# Substitutions in a nanobody designed against a TonB C-terminal domain-containing protein

The target is a TonB C-terminal domain-containing protein from a bacterium of the family Bacteroidaceae. Its site is a patch of β-strands and adjoining loops, with both hydrophobic and charged side chains. All structures and binding changes described here come from computation rather than laboratory measurement.

Target sequence: MKIKHLFIIWCIVLFSNNIIAQSGRTIERTISGETYLIDTISLFVKNKNYKLPEGKQCDSFTIEDSSPLEKIFYNFLSKEKMNELVKSKAMVVLRIVCLPSGKIEAVSFLFRKKIFLSLAEIQSLEKKLINTQLKISTYCSGNHYVSMVAPIRFEKYTHVPL

Starting nanobody (VHH): QVQLVESGGGLVQAGGSLRLSCAASGFTGPISNMGWYRQAPGKEREFVAAIRWSDGSTYYADSVKGRFTISRDNAKNTVYLQMNSLKPEDTAVYYCAVLAAYEEFPGFYYQYWGQGTQVTVSS

Modelled complex:
């Protein structure tokens, strides 16, 4: 009873979207040879071409230095765009798949409130992230990868660190 | 809101002992591991010790093996670092870290950091 409104809505949306209705479906858009999946209801964006690395997901790891990822956001956008995002308290959650070496292999974007970046801006950001190497340690054997989130609040990146 | 509260830092003479504690609260998903890192002035932050929450397995940096012991209290989401035979080289700010599942994203982890506690080992 207490959760019926949320749970029932979720179940209905999942089945209806796949069978009879297109409300809230994922939209595909191609830009510069890359195809993106965009869900305008869940505010989710990913590159369709990225695949999970080989091996098993490892749940035993530490993140020693994520500053290379954060540095991307200090000079990513124009001053005017950044001011707009700070005023609106814009937030996006990055979902990151990373190799034991610290190399980012895949990223997806879950926006809060609205999708406030253009697809071109998202593609530019994705390319910078994929070229980024974090400092991590993993404690699993064999081929493996790790999965992590990085919540990005744009107000944090208003001053470039030295 | 997730909080990590470190305690137990201070000043100690070389050869002495110190016990750090870190209590974690406000998590909405299960903890994968908890551990300790340290950063001396002008140096990069380095791993010290971690304990896997599922089975209690422990991991140590080579520089502290045999001198430091990590332990836990599962019920309190608390880890301890017993530091024995302390050396001036152990002087640093010690940070607690918790790797926990992000409840909205099953299988995805987020690492939370404490504010740190100073450990100073005098010669």
């Amino acid at each position: 009873m207490k959760i019926k409104h949320l749970f029932i809505i979720w179940c209905i949306v999942l089945f209806s979207n796949n069978i009879i209705a297109q409300s809230g479906r994922t939209i595909e858009r191609t830009i510069s040879g890359e195809t993106y999946l965009i869900d305008t209801i869940s505010l989710f964006v990913k590159n369709k071409n990225y695949k999970l690395p080989e091996g098993k997901q490892c749940d035993s790891f530490t993140i020693e230095d994520s500053s290379p990822l954060e540095k991307i956001f200090y000079n990513f956008l124009s001053k005017e765009k950044m001011n707009e995002l700070v005023k609106s308290k814009a937030m996006v959650v990055l979902r990151i798949v990373c190799l034991p070496s610290g190399k980012i292999e895949a990223v997806s974007f879950l926006f809060r409130k609205k999708i406030f970046l253009s697809l071109a801006e998202i593609q530019s950001l994705e390319k910078k992230l994929i070229n980024t190497q974090l400092k991590i340690s993993t404690y699993c054997s064999g081929n493996h990868y790790v999965s992590m989130v990085a919540p990005i609040r744009f107000e944090k990146y208003t001053h470039v660190p030295l | 809101q997730v909080q990590l509260v470190e305690s137990g830092g201070g000043l100690v003479q070389a050869g002495g002992s110190l016990r750090l504690s870190c209590a974690a609260s406000g998590f909405t998903g299960p903890i994968s591991n908890m551990g300790w890192y340290r950063q001396a002035p002008g140096k990069e932050r380095e791993f010290v010790a971690a304990i896997r929450w599922s089975d209690g397995s422990t991991y140590y940096a080579d520089s502290v093996k045999g001198r430091f012991t990590i332990s836990r209290d599962n019920a309190k989401n608390t880890v301890y670092l017993q530091m024995n035979s302390l050396k001036p080289e152990d002087t640093a700010v010690y940070y607690c870290a918790v790797l926990a599942a992000y409840e909205e994203f099953p299988g995805f982890y987020y690492q939370y950091w404490g504010q740190g506690t100073q450990v100073t080992v005098s010669s």

Numbering is sequential along each chain, not by an antibody scheme. The site includes target residues Q57 and D59–E64, the strand bearing V93–V97, L110, R112, Y139 and the S147–P151 strand. Substitutions are always in the binder. Each variant is compared with the template, the best design up to that point, which is initially the starting nanobody.

## Around target T62 and I63

A50V, in CDR2, is predicted to leave binding about the same. The alanine has no consistent contact with the target, whereas the valine reaches target T62, and binder R52 comes to rest against target Y139. These added contacts bring no evident benefit, and the template is unchanged.

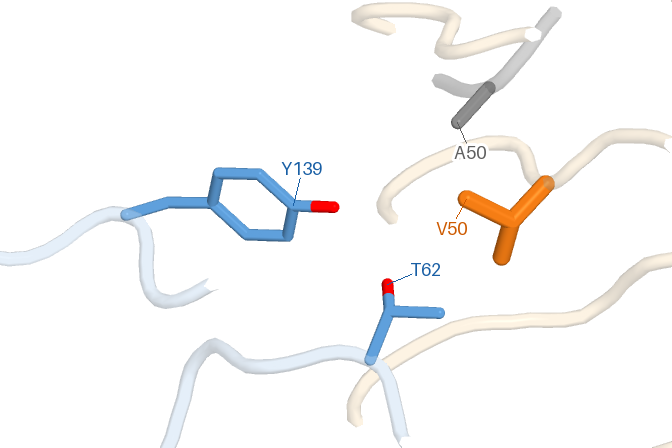
A50V near target T62 and Y139, with the old side chain in gray, the new one in orange and target residues in blue. The close-ups each come from a single predicted structure, whose polar contacts are dashed; the description keeps to bonds found in a majority of the models.

Q111Y, in CDR3, is expected to reduce affinity sharply. The glutamine lies against target I63 and hydrogen-bonds to its backbone; with tyrosine, the nanobody cannot be placed with confidence. A bulky, rigid ring probably cannot reproduce the flexible amide's approach to the strand, and Q111 stays.

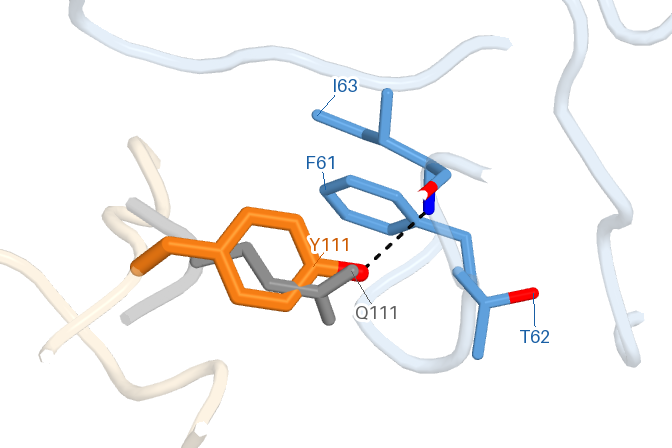
Q111Y beside target F61, T62 and I63.

The combination of Y59T in CDR2 with G107R, Y109E and Q111N in CDR3 underperforms badly in silico. In the template, Y59 touches target Y139, the G107 backbone hydrogen-bonds to target Q57, and Q111 engages target I63. Binder Y109 rests against target D59 and F61 while pairing its backbone with target S147 and V149. The variant, which trades away two aromatic rings and shortens the amide, has no reliable pose. No single substitution can be blamed, and none is retained.

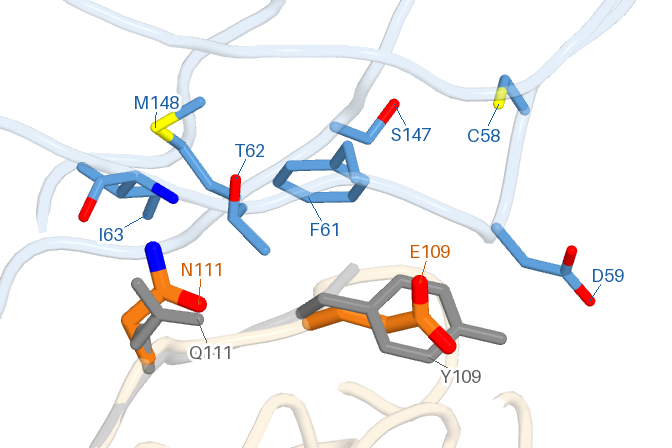
Y109E and Q111N, overlaid on the template's pose, near target D59, F61, I63 and S147.

## CDR3 and the strands bearing target R95 and V149

Together, A50V and Y59W in CDR2 and F108W and Y110F in CDR3 are predicted to improve binding. V50 now meets target Y139, which W59 also contacts, as the tyrosine did. W108 keeps the phenylalanine's contacts with target R95, S147 and V149, and here touches V97 instead of M148. F110, like its predecessor, covers target V149 and P151. Elsewhere, binder E103 gains a salt bridge to target R112, and binder F105 loses contact with target V93 and V149. Broader rings and one fewer hydroxyl plausibly suit these largely nonpolar surfaces, although this comparison cannot divide the credit. All four substitutions enter the template.

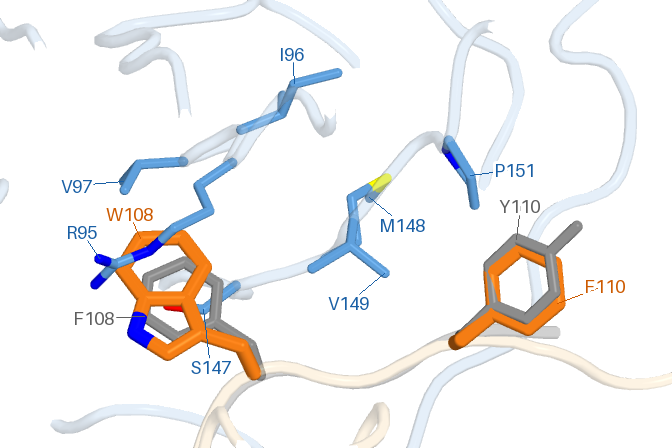
F108W and Y110F with target R95, V97, S147, V149 and P151.

F105Q, in CDR3, is expected to enhance affinity. By this stage the phenylalanine touches only target L110. Glutamine exchanges that contact for a hydrogen bond to target R95, and binder R52 gains a contact with target S60. An amide that can accept a bond from arginine seems more useful here than a sparsely engaged ring. Q105 is carried forward.

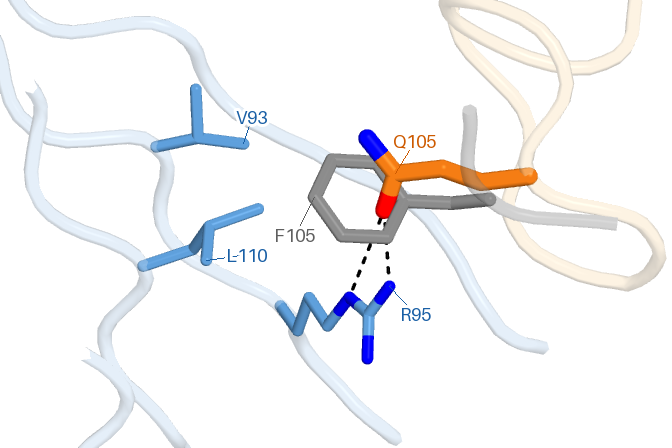
F105Q among target V93, R95 and L110.

With S32T in CDR1 and L99A, Y102K and Y109N in CDR3, the nanobody is predicted to bind far worse. The template's S32 hydrogen-bonds to the backbone of target D59, its L99 and Y109 both touch target F61, and its Y102 spans target V93, V149 and P151. No dependable complex emerges for the variant, which is set aside. Replacing three large hydrophobic groups with small or polar ones probably removes too much packing, but their separate effects are unresolved.

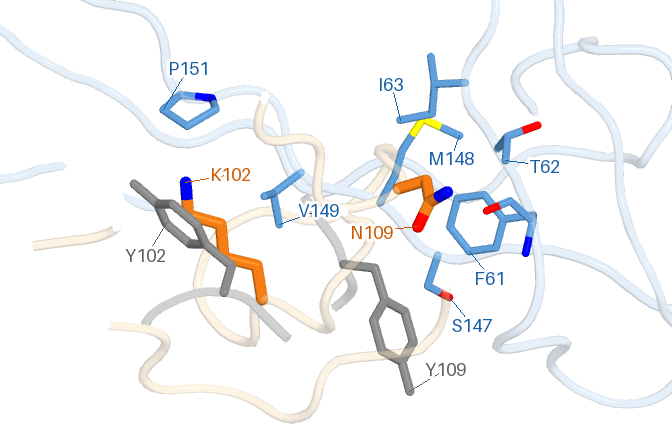
Y109N and Y102K, overlaid on the template's pose, near target F61, S147, V149 and P151.

W108D is predicted to diminish binding severely. In the current template, the tryptophan bridges two target strands, touching R95, I96 and V97 on one and S147, M148 and V149 on the other. Aspartate leaves the pose uncertain, despite offering a charge complementary to R95. This position appears to need a broad nonpolar surface, so W108 remains.

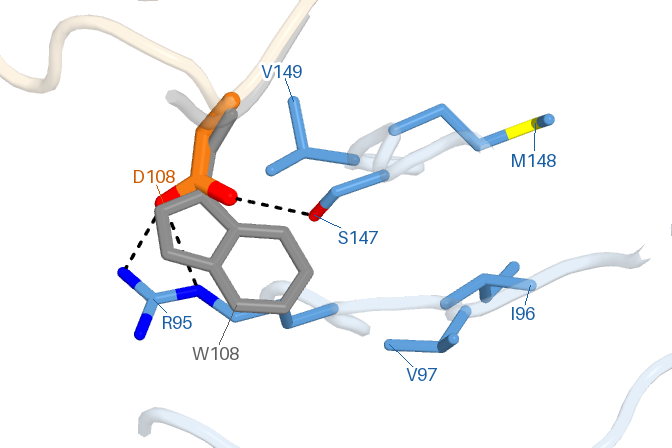
W108D beside target R95, I96, V97, S147, M148 and V149.

A variant carrying S32F and N33L in CDR1 and L99I and Y109F in CDR3 underperforms by a wide margin in silico. S32 and N33 normally hydrogen-bond to the backbone of target D59 and F61, respectively, while L99 and Y109 lie against F61. The variant has no trustworthy placement and is dropped. Its CDR3 changes are conservative, so bulkier side chains in CDR1 are a plausible cause, though an unisolated one.

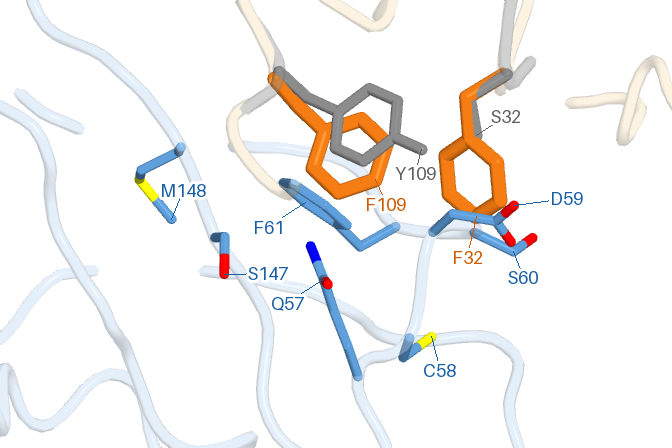
Y109F and S32F, overlaid on the template's pose, near target D59, S60, F61 and S147.

Combining L99Q, E103D, G107L and F110Y, all in CDR3, is predicted to impair binding greatly. These positions contact target F61, R112, Q57 and the V149/P151 pair, respectively, and no convincing pose survives. Tyrosine at 110 fits in the starting design, so suspicion falls more on a polar group beside F61, a shorter reach to R112, or lost glycine flexibility. The template stands.

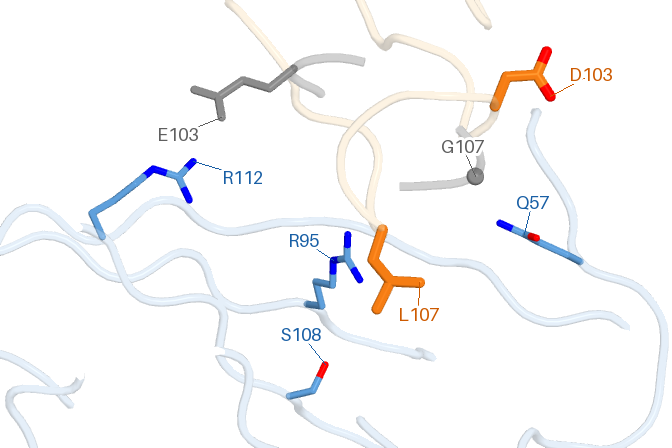
G107L and E103D, overlaid on the template's pose, near target Q57, R95 and R112.

F110R is expected to reduce affinity substantially. The phenylalanine lies over target V149 and P151, whereas the arginine variant cannot be positioned reliably. A flexible, charged side chain is probably a poor cover for this hydrophobic patch, and nearby target R153 could add repulsion. F110 is kept.

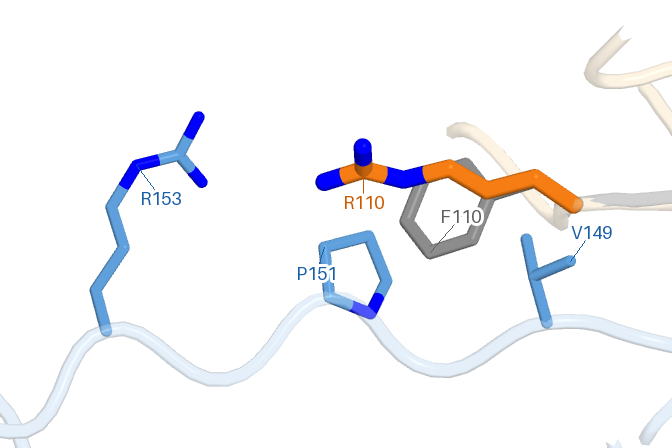
F110R, overlaid on the template's pose, near target V149, P151 and R153.

## CDR2 and CDR1 at the target's loops

W59Y, which restores the starting residue in CDR2, is predicted to bind much worse. Tryptophan sits against target Y139, but tyrosine only grazes it. Binder R52 also loses its contact with target S60 and its hydrogen bond to the Y139 backbone. The larger ring appears to hold CDR2 against the target in this template, which suggests that it contributes to the earlier four-substitution gain. W59 stays.

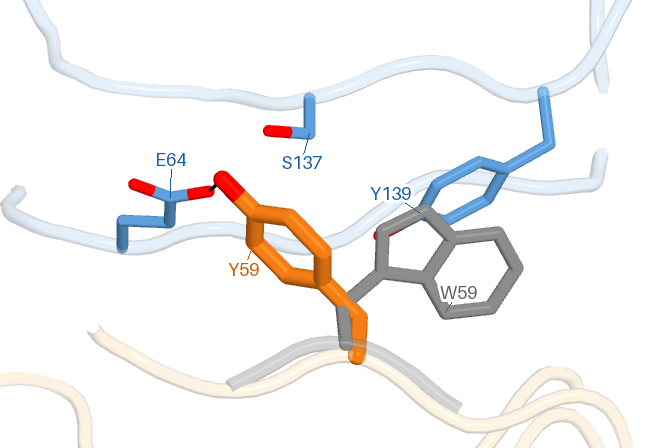
W59Y near target E64, S137 and Y139, with the template overlaid on the variant's pose.

N33V, in CDR1, is predicted to boost binding strongly. The asparagine's hydrogen bond to the backbone of target F61 gives way to a valine contact with target S60. Binder framework residue Y37 gains a hydrogen bond to target E64, while binder R52 loses contact with S60. A compact nonpolar side chain may let the nanobody settle more favorably, but these modest changes do not fully explain so large an effect. V33 joins the template.

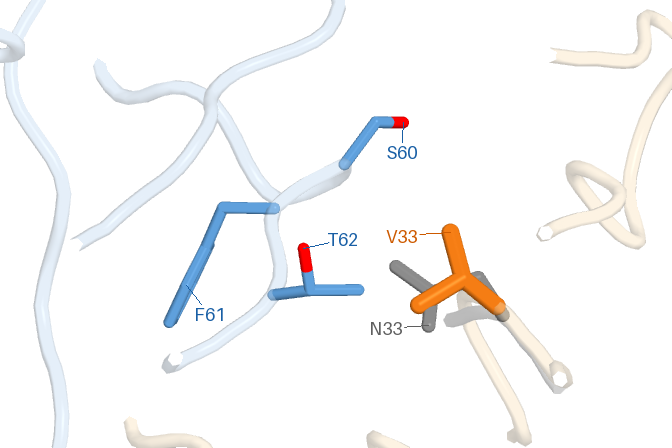
N33V beside target S60, F61 and T62.

## Around target D59 and F61

Y109I is predicted to impair binding severely. The tyrosine contacts target D59 and F61, and its backbone pairs with target S147 and V149. Isoleucine has the same backbone groups, yet the pose becomes unreliable. Hydrophobicity alone thus seems insufficient, and the flat ring may help position the backbone for pairing. Y109 is retained.

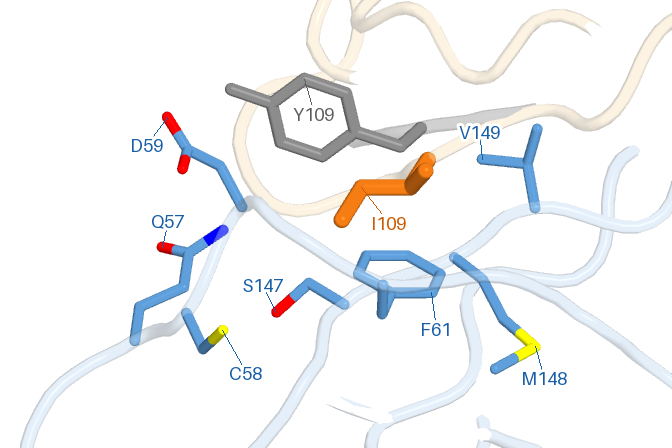
Y109I, overlaid on the template's pose, near target D59, F61, S147 and V149.

The CDR3 set L99Q, Y102F, Q105F and W108F is predicted to bind far worse. It alters the residues facing target F61, the V93/V149/P151 patch, R95 and the adjacent strands, and yields no credible complex. Two substitutions undo changes from earlier gains, and L99Q again puts an amide beside F61. Any of the four could contribute, and none is adopted.

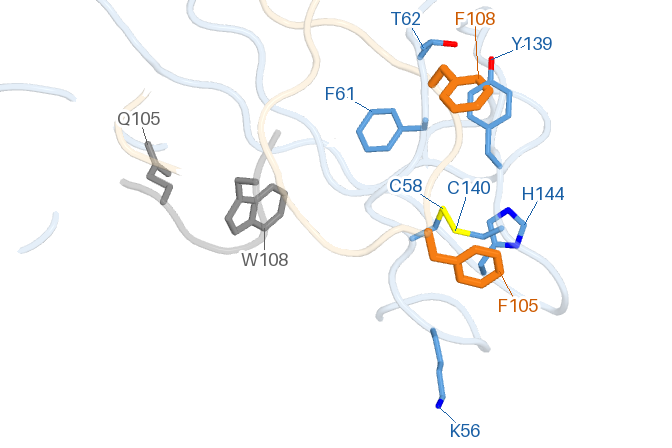
W108F and Q105F, overlaid on the template's pose, with target residues including F61, T62 and Y139.

S32L, in CDR1, is expected to reduce affinity markedly. Serine hydrogen-bonds to the backbone of target D59, whereas leucine, with no hydroxyl, merely brushes that residue. The added bulk apparently supplies little packing to replace the bond, so S32 remains.

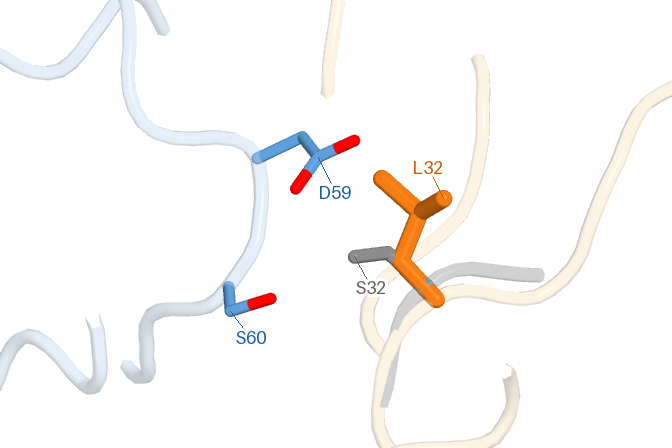
S32L next to target D59 and S60.

V33T in CDR1, together with G107D, Y109F and F110Y in CDR3, underperforms heavily in silico. The three CDR3 residues preserve their predecessors' contacts, and T33 exchanges the contact with target S60 for a hydrogen bond to the backbone of target F61. Binder S32 also gains a bond to that backbone, and L99 reaches target I63. However, binder Y37 trades its hydrogen bonds to target T62 and E64 for one to the I63 backbone, and V50 leaves target Y139. This rearrangement may be costly, as may an aspartate near target D59, but no cause is isolated. The variant is not kept.

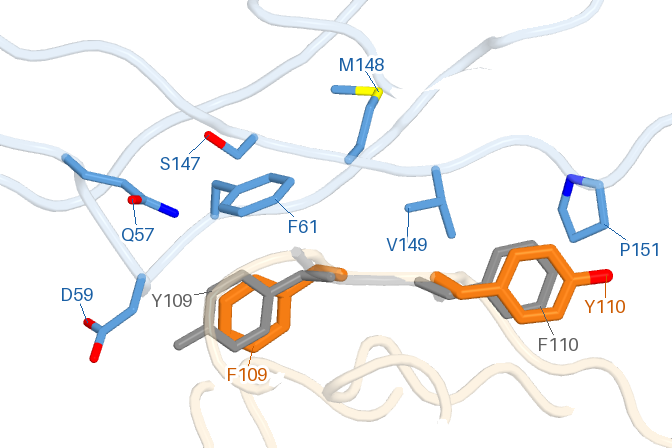
Y109F and F110Y with target D59, F61, S147, V149 and P151.

## The interface as a whole

The best design carries N33V, A50V, Y59W, F105Q, F108W and Y110F. It has a confidently modelled interface and is predicted to bind far better than the starting nanobody.

Final sequence: QVQLVESGGGLVQAGGSLRLSCAASGFTGPISVMGWYRQAPGKEREFVAVIRWSDGSTWYADSVKGRFTISRDNAKNTVYLQMNSLKPEDTAVYYCAVLAAYEEQPGWYFQYWGQGTQVTVSS

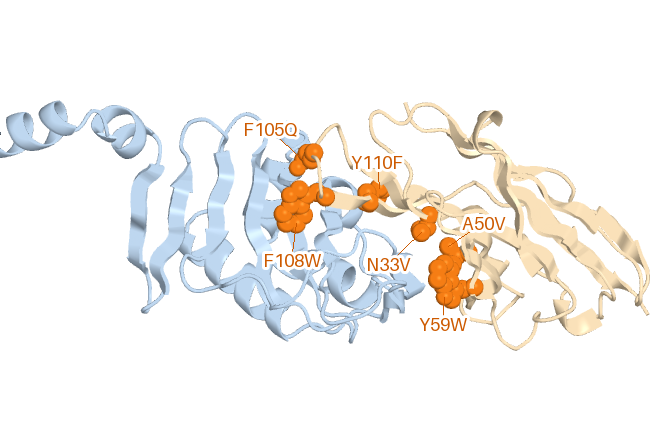
The final complex, with the target in pale blue, the binder in pale orange and side chains that differ from the start as orange spheres.

The predictions favor aromatic side chains at four binder positions: tryptophan at 108 across the target's R95 and V149 strands, tyrosine at 109 beside target F61, phenylalanine at 110 over target V149 and P151, and tryptophan at 59 against target Y139. They favor serine at 32 and glutamine at 111 for hydrogen bonds to the target backbone, glutamine at 105 facing target R95, and a compact valine at 33. Binder Y37, V50, R52, L99, Y102, E103 and G107 also make contacts, but single substitutions do not establish their individual value.

The predictions disfavor charged replacements for the rings at 108 and 110, isoleucine at 109, a smaller ring at 59, and bulky groups at 32 or 111. They also give no reason to pursue hydrogen bonds for their own sake: the modelled affinity rises when one is added at 105, but also when one is surrendered at 33.